The target is a phosphoesterase from Methanococcus voltae.

Target sequence: MSNGSIKESFYKKPIEINDPNIRIGIISDTHIPDRHTCREIDDINECIKEQFSEYVENELKKVDLIIHCGDLTSKEVIEKLNELKSTKYKLILVKGNIDRYDPILSKIDLPQEYEFIVNGLKIGVIHGNTIEPRGDKLKLKYMALEKGWDVLISGHTHIPMIESVEGFDKTIMLLNPGSFTCPRIPLKTFIILDFENNKLNKIELKEVL

Starting binder: MEEREIDLDIDFSGYSEELQEAYFVFAEALRSFLKSRGKEDLEVNVYARGYRFRLLYDPARDEVRLFVRREER

Predicted complex (target, then binder):
């Protein structure tokens, strides 16, 4: 697949979505093929097929929008996600700390952070590698406060998180889908957000089976 | 499978080892959510090790309650 085709598969500029019942899938840290996620499989497309089980594919086909929080480590992950989602929206992708070393991913200008609005809710997406110590909740909260985000979605830690924190005049939601393939806890995970009548109604942390 | 409530502040030694392990995975995933006030009309479901853990705000009791159900295979 050409770099031009991949560049058109994801958003680079902020968007505003007004879709009262949107379903959003969030994944991160696929690390395909790094971190030995492909084991003995040499063909990256065969590895992708192994990591994206029928169960996971069926779950992701139900969403309107897919967000990947970085450390993809191959373009084939982008291609797979673009195949699975509906055609209603492009992907939301951010650059992970390892993606900059891939000769193809480094050239497609993945954003360092991405922000958008869904039904009035301001959402920021980062990988999280600039947060030290890793996953520090206070620093994530202050970043969201500074940016004016109602929700901050991050990856990098390989540990899922669903947390509400109090800001000055509002509640901020901190989300992390964990790692799809190589978690730091014994659970491979992703997140589904369900909006109903313009409101975030349900958050699911689902196991990658 | 019948859903049942878990008391967030008790010793769970009376639960099966399988459920205790699932709870520890769930708790690691939601480190501080169990302690925060979840007053919104927001349902949070965590699927781990064949169980569904459901967190709900109960307005009658003004507290977050945790329910668990074994999921179908």
């Amino acid at each position: 697949m050409s770099n031009g085709s991949i560049k058109e598969s994801f958003y680079k500029k902020p968007i505003e979505i007004n879709d009262p019942n949107i379903r959003i899938g969030i994944i991160s840290d696929t690390h395909i093929p790094d971190r030995h996620t492909c084991r003995e499989i040499d063909d990256i497309n065969e590895c992708i097929k192994e990591q994206f089980s029928e169960y996971v594919e069926n779950e992701l086909k139900k969403v309107d929008l897919i967000i990947h929080c970085g450390d993809l480590t191959s373009k084939e992950v982008i291609e797979k996600l673009n195949e699975l989602k509906s055609t209603k929206y492009k992907l939301i992708l951010v650059k992970g700390n390892i993606d900059r070393y891939d000769p193809i991913l480094s050239k497609i200008d993945l954003p360092q952070e991405y922000e958008f609005i869904v039904n009035g809710l301001k959402i920021g997406v980062i990988h999280g590698n600039t947060i030290e110590p890793r996953g520090d909740k206070l620093k994530l909260k202050y970043m969201a406060l500074e940016k004016g985000w109602d929700v901050l979605i991050s990856g990098h830690t390989h540990i899922p998180m669903i947390e509400s924190v109090e800001g000055f005049d509002k509640t901020i939601m901190l989300l992390n889908p964990g790692s799809f393939t190589c978690p730091r806890i014994p659970l491979k995970t992703f997140i589904i957000l369900d909006f109903e009548n313009n409101k975030l109604n349900k958050i699911e942390l689902k196991e990658v089976l | 499978m019948e859903e049942r409530e878990i008391d967030l502040d008790i010793d769970f030694s009376g639960y099966s080892e399988e459920l205790q392990e699932a709870y520890f995975v769930f708790a690691e995933a939601l480190r501080s959510f169990l302690k925060s006030r979840g007053k919104e009309d927001l349902e949070v479901n965590v699927y781990a090790r064949g169980y569904r853990f459901r967190l709900l705000y109960d307005p009658a009791r003004d507290e977050v309650r945790l329910f668990v159900r074994r999921e179908e295979r």

No experiment stands behind the structures or binding outcomes here; all are computed predictions.

## Variant 1: G38->P

Variant G38->P, modelled against the target, shows a gain in affinity over the starting binder. Glycine in this binder loop has no lasting contact with the target, whereas proline rests against target S164. Proline also restricts the backbone, which may help hold the loop in place. This variant becomes the running best.

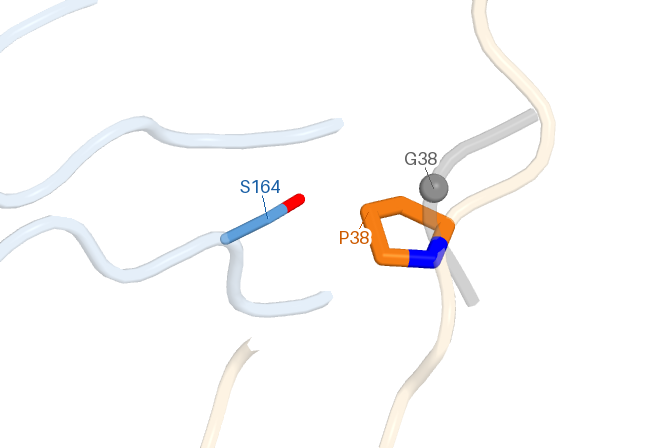
Binder edit G38->P beside target S164, with the old side chain in gray, the new one in orange and target residues in blue. Here and below, any dashes link polar atoms that lie close in one sampled model; some don't hold up in repeat predictions, and the text doesn't count them.

## Variant 2: V44->A

V44->A is a predicted loss for binding. Valine on the binder's first strand sits against target I162, while alanine loses that contact and only grazes target I203. The shorter side chain probably leaves a hydrophobic space underfilled. V44 stays.

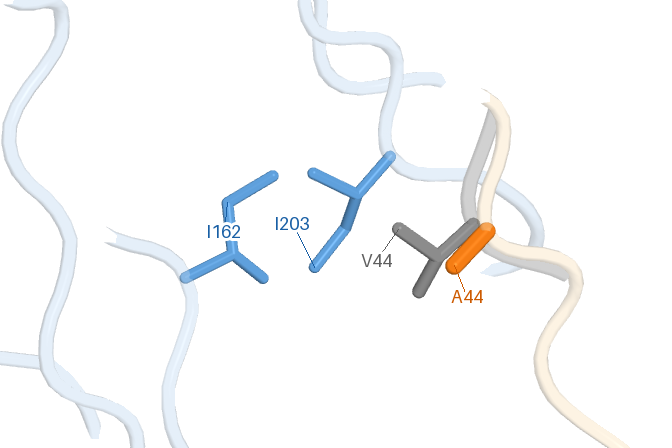
Binder edit V44->A with target I162 and I203.

## Variant 3: S32->G

Against the running best, S32->G is predicted to bind far better. Serine in the binder's first helix hydrogen-bonds to target K137 and E163; glycine bonds only to E163, through its backbone. New hydrogen bonds form from the backbone of binder A29, F33 and S36 to target I162, E163 and S164, respectively.

Removing the side chain seems to let the binder's main chain settle closer to the target. That apparently outweighs the packing lost between binder F33 and target I162, and between binder L42 and target L200 and N201. The edit is carried forward.

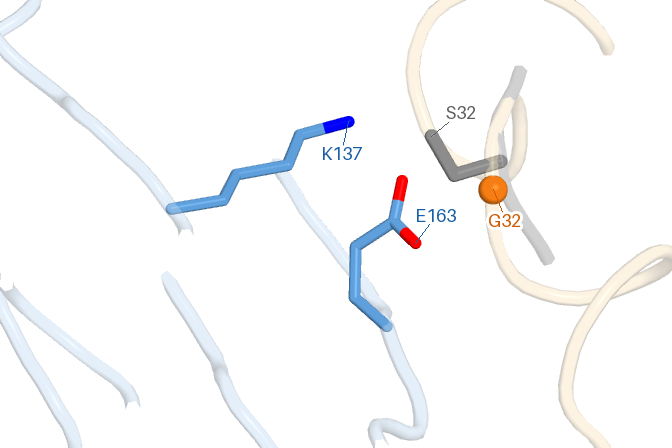
Binder edit S32->G with target K137 and E163.

## Variant 4: A48->R

Predicted binding to the target after A48->R is greatly reduced. Alanine on the binder's first strand only brushes target L187 and E207, while arginine lies against L187 and forms a salt bridge with E207. Binder V25 and L30 also gain packing, but the backbone hydrogen bonds from binder A29, G32 and S36 to target I162, E163 and S164 disappear. The bulky residue may shift the binder, buying a local salt bridge at the cost of a close fit elsewhere. A48 stays.

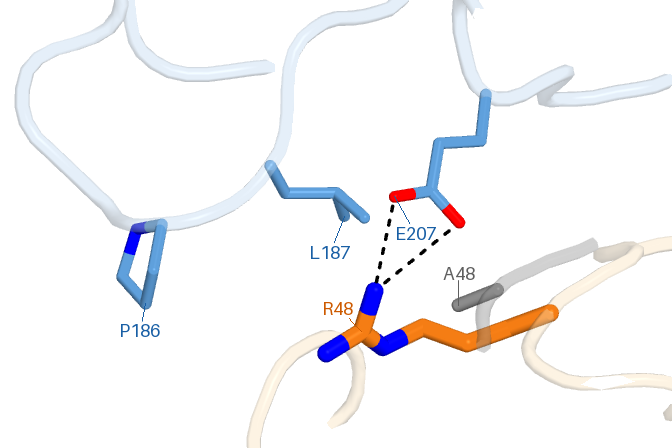
Binder edit A48->R with target P186, L187 and E207.

## Variant 5: K39->I

Once K39->I is introduced, the modelled interaction weakens sharply. Lysine in the binder loop lies against target T171, and isoleucine reaches both T171 and M173. Nearby hydrogen bonds rearrange: binder F33 loses its bond to target E163, binder S36 loses its bond to target E166, and the bonding to target S164 changes. A branched, nonpolar side chain may distort the loop more than its extra packing can repay. The edit is dropped.

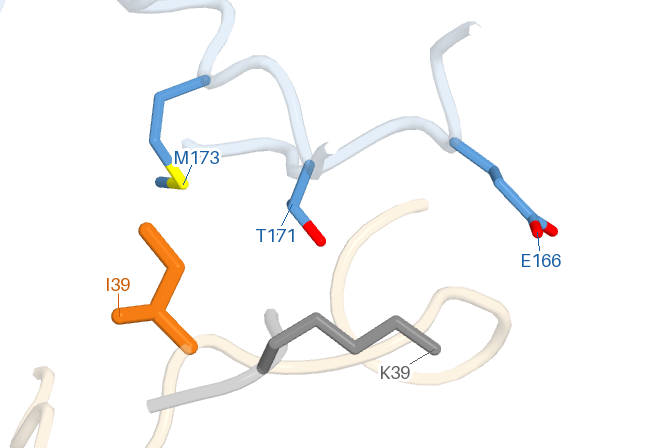
Binder edit K39->I with target E166, T171 and M173.

## Variant 6: E28->L and V44->I

The variant with E28->L and V44->I shows a computed gain in affinity. Glutamate on the binder helix only skims target P160, whereas leucine finds a hydrophobic partner in target I159. Isoleucine at binder position 44 keeps valine's contact with target I162 and offers one more carbon.

Better nonpolar packing plausibly outweighs a lost backbone hydrogen bond from binder F33 to target E163, though neither edit can be credited alone. Both enter the running best.

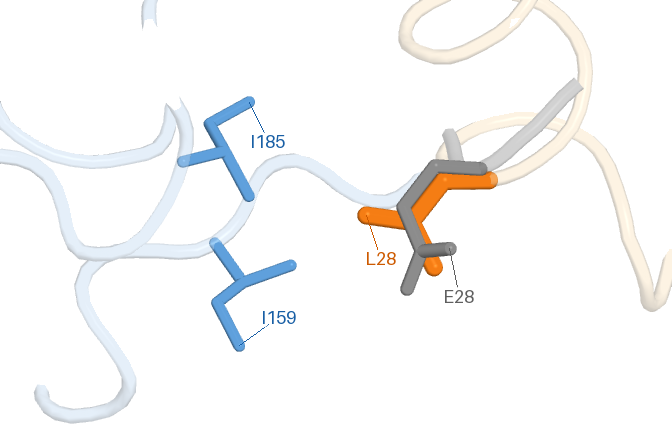
Binder edit E28->L with target I159 and I185.

## Variant 7: L30->T

L30->T is predicted to be binding-neutral. Leucine on the binder helix rests on target I162, while the smaller, polar threonine hardly reaches I162 or E163. Binder N45 gains a hydrogen bond and packing with target E204, which may offset the loss. L30 stays.

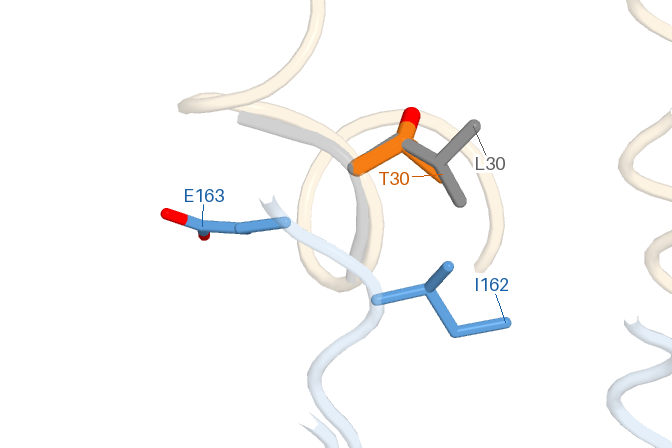
Binder edit L30->T with target I162 and E163.

## Variant 8: Y47->F

Compared with the running best, Y47->F is equivalent in predicted binding. Either ring lies against target E204 and K206, and the backbone pairing with target L205 holds. Removing the hydroxyl costs a hydrogen bond to E204, but binder N45 picks one up with the same residue, so the hydroxyl appears dispensable. The running best keeps Y47.

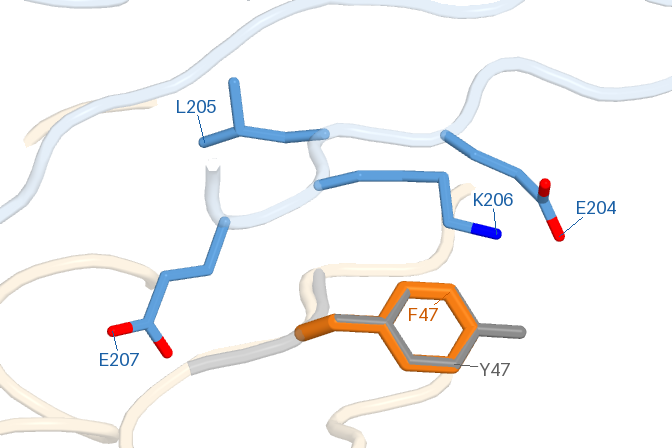
Binder edit Y47->F with target E204, L205, K206 and E207.

## Variant 9: L28->Y, P38->A and D41->M

Binding after L28->Y, P38->A and D41->M is predicted to be reduced. Tyrosine meets target I159 as leucine does. In the binder loop, position 38 stays in faint contact with target S164 and T171, and position 41 with target L200. These contacts do not explain the loss, and no single edit can be blamed. All three are dropped.

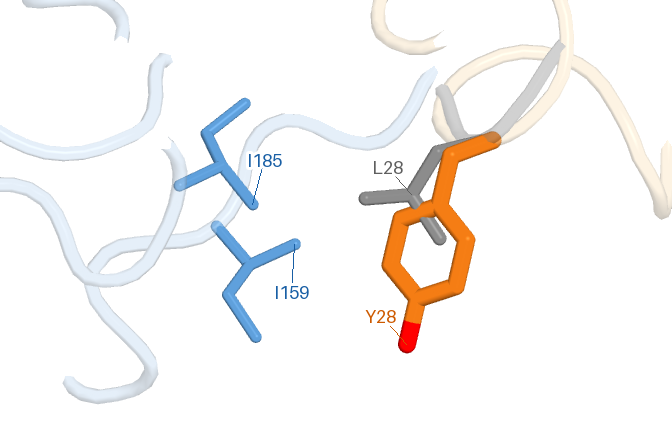
Binder edit L28->Y with target I159 and I185.

## Variant 10: A48->L

Once A48->L is introduced, the computed interaction weakens. Alanine already sits against target L187 in the running best. Leucine contacts both L187 and E207, while binder V25 gains packing with target P186 and binder E40 a salt bridge with target K199. The added contacts do not account for a loss, but since arginine also fares worse here, the site probably suits a small side chain. A48 stays.

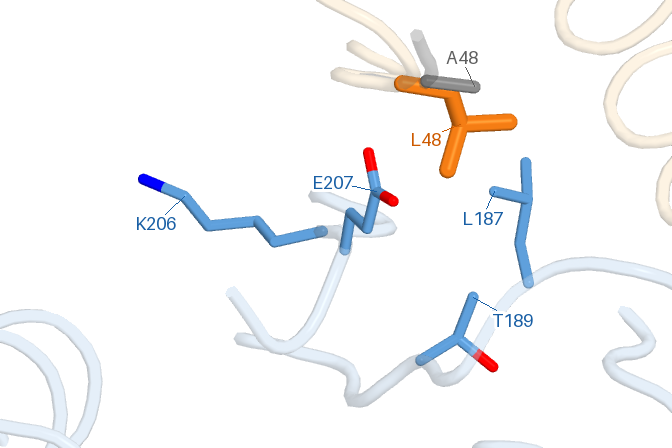
Binder edit A48->L with target L187, T189, K206 and E207.

## Variant 11: S36->H

Variant S36->H, modelled against the target, shows essentially no change in affinity. Serine in the binder loop hydrogen-bonds to the backbone of target S164 and E166. Histidine instead leans on target V165 and E166, and binder P38 gains contact with target T171. Packing seems to replace hydrogen bonding at about equal value. The edit is not kept.

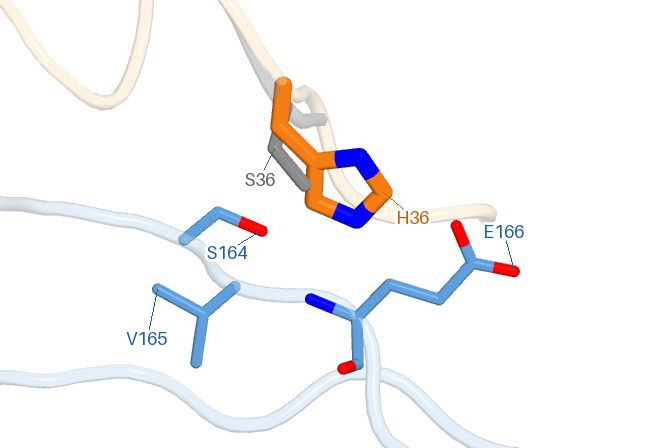
Binder edit S36->H with target S164, V165 and E166.

## Variant 12: L30->I

L30->I is neutral for predicted binding. Isoleucine branches closer to the backbone than leucine and meets target I162 only lightly. Binder L28 gains contact with target I185, while binder A29 loses its packing with target P160 and binder G32 its hydrogen bond to target E163. As with threonine, a looser contact at this position seems tolerable. The running best is unchanged.

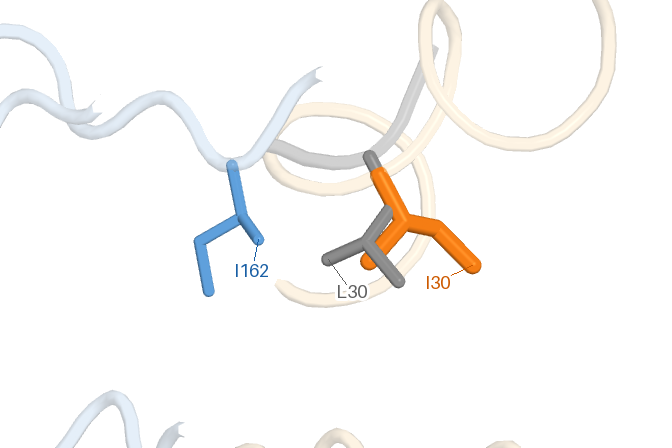
Binder edit L30->I with target I162.

## Variant 13: R49->P and R73->V

Against the running best, R49->P with R73->V is predicted to bind far worse. Binder R49, just past the first strand, hydrogen-bonds to the backbone of target P186, rests on target L187 and uses its own backbone to bond to target E207. Proline keeps only the L187 contact, although binder N45 gains contacts with target E204.

Binder position 73 has no lasting target contact with either side chain. Proline, which has no backbone NH to donate, is therefore the likelier cause, though it is not tested alone. Both edits are dropped.

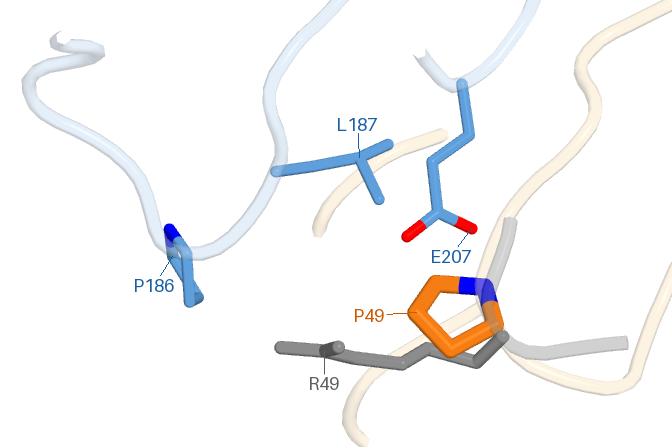
Binder edit R49->P with target P186, L187 and E207.

## Variant 14: S36->A

Expected binding to the target after S36->A is about unchanged. Alanine gives up serine's hydrogen bonds to the backbone of target S164 and E166, but bonds to S164 through its own backbone and touches target V165. Binder E40 gains a salt bridge with target K199 as binder G32 loses its bond to target E163. These exchanges appear to cancel, and the edit is not kept.

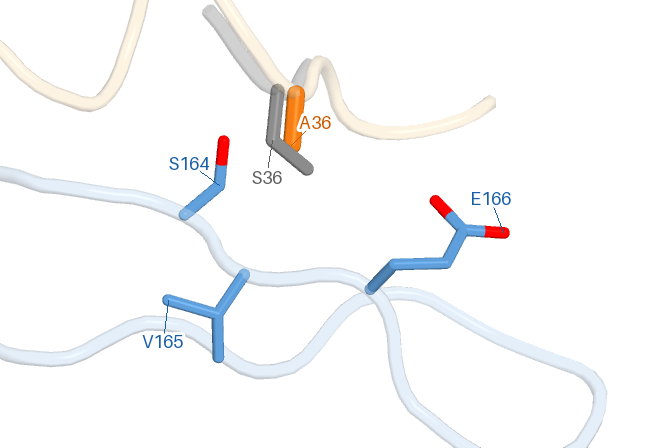
Binder edit S36->A with target S164, V165 and E166.

## Variant 15: S36->N, K39->D and P59->A

Once S36->N, K39->D and P59->A are introduced, the predicted interaction strengthens. Binder K39 only grazes target T171 in the running best. Aspartate nestles against it and forms hydrogen bonds involving the side chains and backbones of both residues. Asparagine at binder position 36 gives up serine's hydrogen bonds and just brushes target S164 and V165, while position 59 has no lasting target contact before or after. Again, binder E40 gains a salt bridge with target K199 and binder G32 loses its bond to target E163.

A short hydrogen-bond acceptor suits a threonine hydroxyl, so D39 is a plausible contributor, but no variant isolates it. All three edits are carried forward.

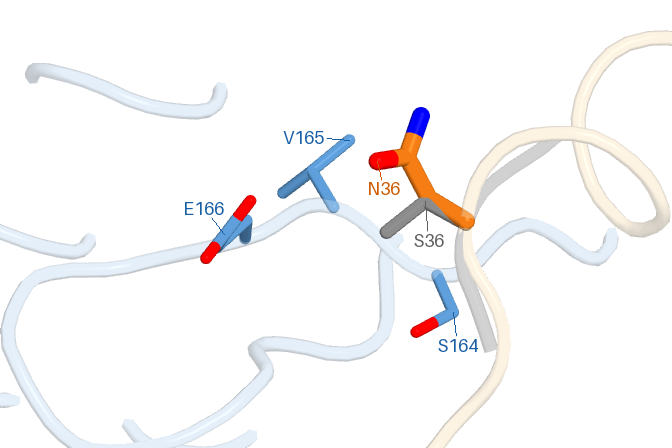
Binder edit S36->N with target S164, V165 and E166.

## Variant 16: V25->L, R31->Y and R49->F

The variant with V25->L, R31->Y and R49->F shows about the same computed affinity. Binder position 25 trades target I185 and L187 for L205, and position 31 loses its salt bridge with target E163. Phenylalanine at binder position 49 lies against target P186 instead of hydrogen-bonding to it, and keeps the L187 contact and the backbone bond to E207.

Binder N36 engages target S164 and V165 more closely, perhaps compensating for contacts that binder L28 and A29 lose with target I159, P160 and I162. None of the edits is kept.

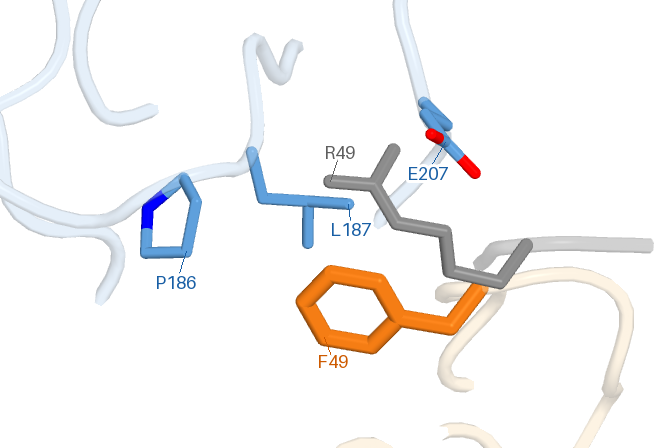
Binder edit R49->F with target P186, L187 and E207.

## Variant 17: G32->I, F33->P and I44->H

Together, G32->I, F33->P and I44->H are a large predicted loss for binding. Binder positions 32 and 33 lose their light contacts with target K137 and the I162 to S164 stretch. At binder position 44, firm packing against target I162 gives way to glancing contact with I162 and I203. Binder N36 and L42 gain packing, but V25 loses target I185 and D39 loses one bond to target T171.

Each edit could contribute: isoleucine adds bulk where glycine is favored, proline tends to disrupt a helix, and histidine brings polarity to a hydrophobic contact. All three are dropped.

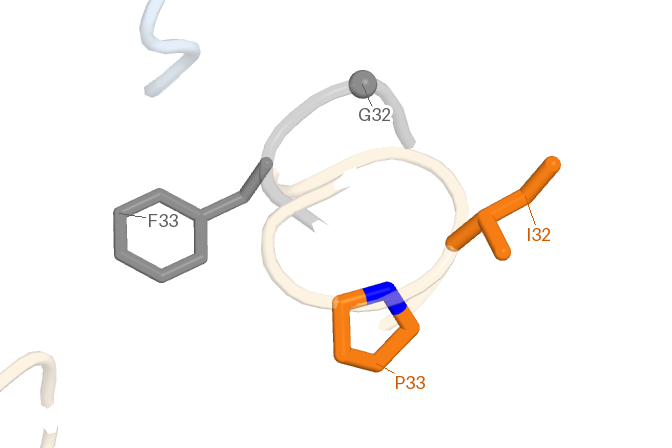
Binder edits G32->I and F33->P, with the old binder laid onto the new pose and no target residue close enough to draw.

## Variant 18: N36->K

Compared with the running best, N36->K is equivalent in modelled binding. Asparagine only skims target S164 and V165, while the longer lysine lies along S164, V165 and E166. The extra contact brings no evident benefit, in line with this loop position's tolerance of other side chains. N36 stays.

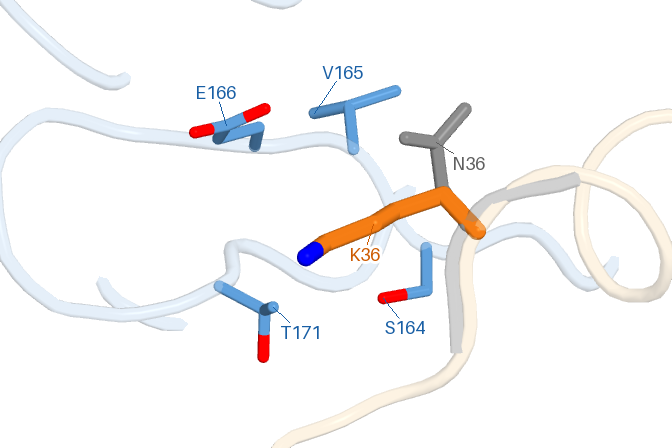
Binder edit N36->K with target S164, V165, E166 and T171.

## The overall best

Variant 15 is the overall best. It is predicted to bind far better than the starting binder, and its interface is modelled with confidence. It carries E28->L, S32->G, S36->N, G38->P, K39->D, V44->I and P59->A.

Final binder: MEEREIDLDIDFSGYSEELQEAYFVFALALRGFLKNRPDEDLEINVYARGYRFRLLYDAARDEVRLFVRREER

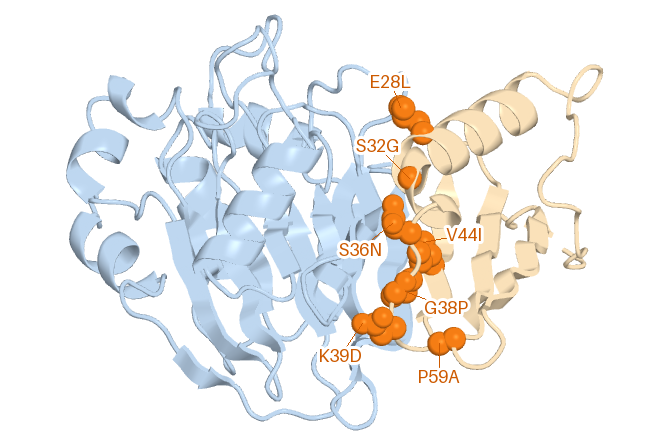
The whole final complex, with the target in pale blue, the binder in pale orange and side chains that differ from the start as orange spheres.

## What this target wants from a binder

The predictions favor a binder strand whose backbone, at positions 43, 45 and 47, pairs with target N201, I203 and L205. Hydrophobic side chains at binder positions 42, 44 and 46 support that pairing, with valine or isoleucine at 44 reaching target I162. Tyrosine or phenylalanine serves at binder position 47, and 48 does best kept small. Position 49 appears to accept arginine or phenylalanine, both of which keep the backbone bond to target E207.

On the binder helix, the predictions favor glycine at 32, which seems to let A29 pair with the backbone of target I162. Nonpolar residues at binder positions 25 and 28 cover target I159, I185 and L187. In the following loop, the favored design has proline at 38, aspartate at 39 bonding to target T171, and glutamate at 40 pairing with target K199. Binder positions 30 and 36 tolerate several side chains.

The predictions argue against bulk at binder position 48, alanine at 44 and isoleucine at 39. Less directly, since these come with other edits, they also argue against proline at 33 or 49, a large residue at 32 and histidine at 44. Added side-chain contacts are a poor guide by themselves, especially when they come at the cost of several backbone hydrogen bonds.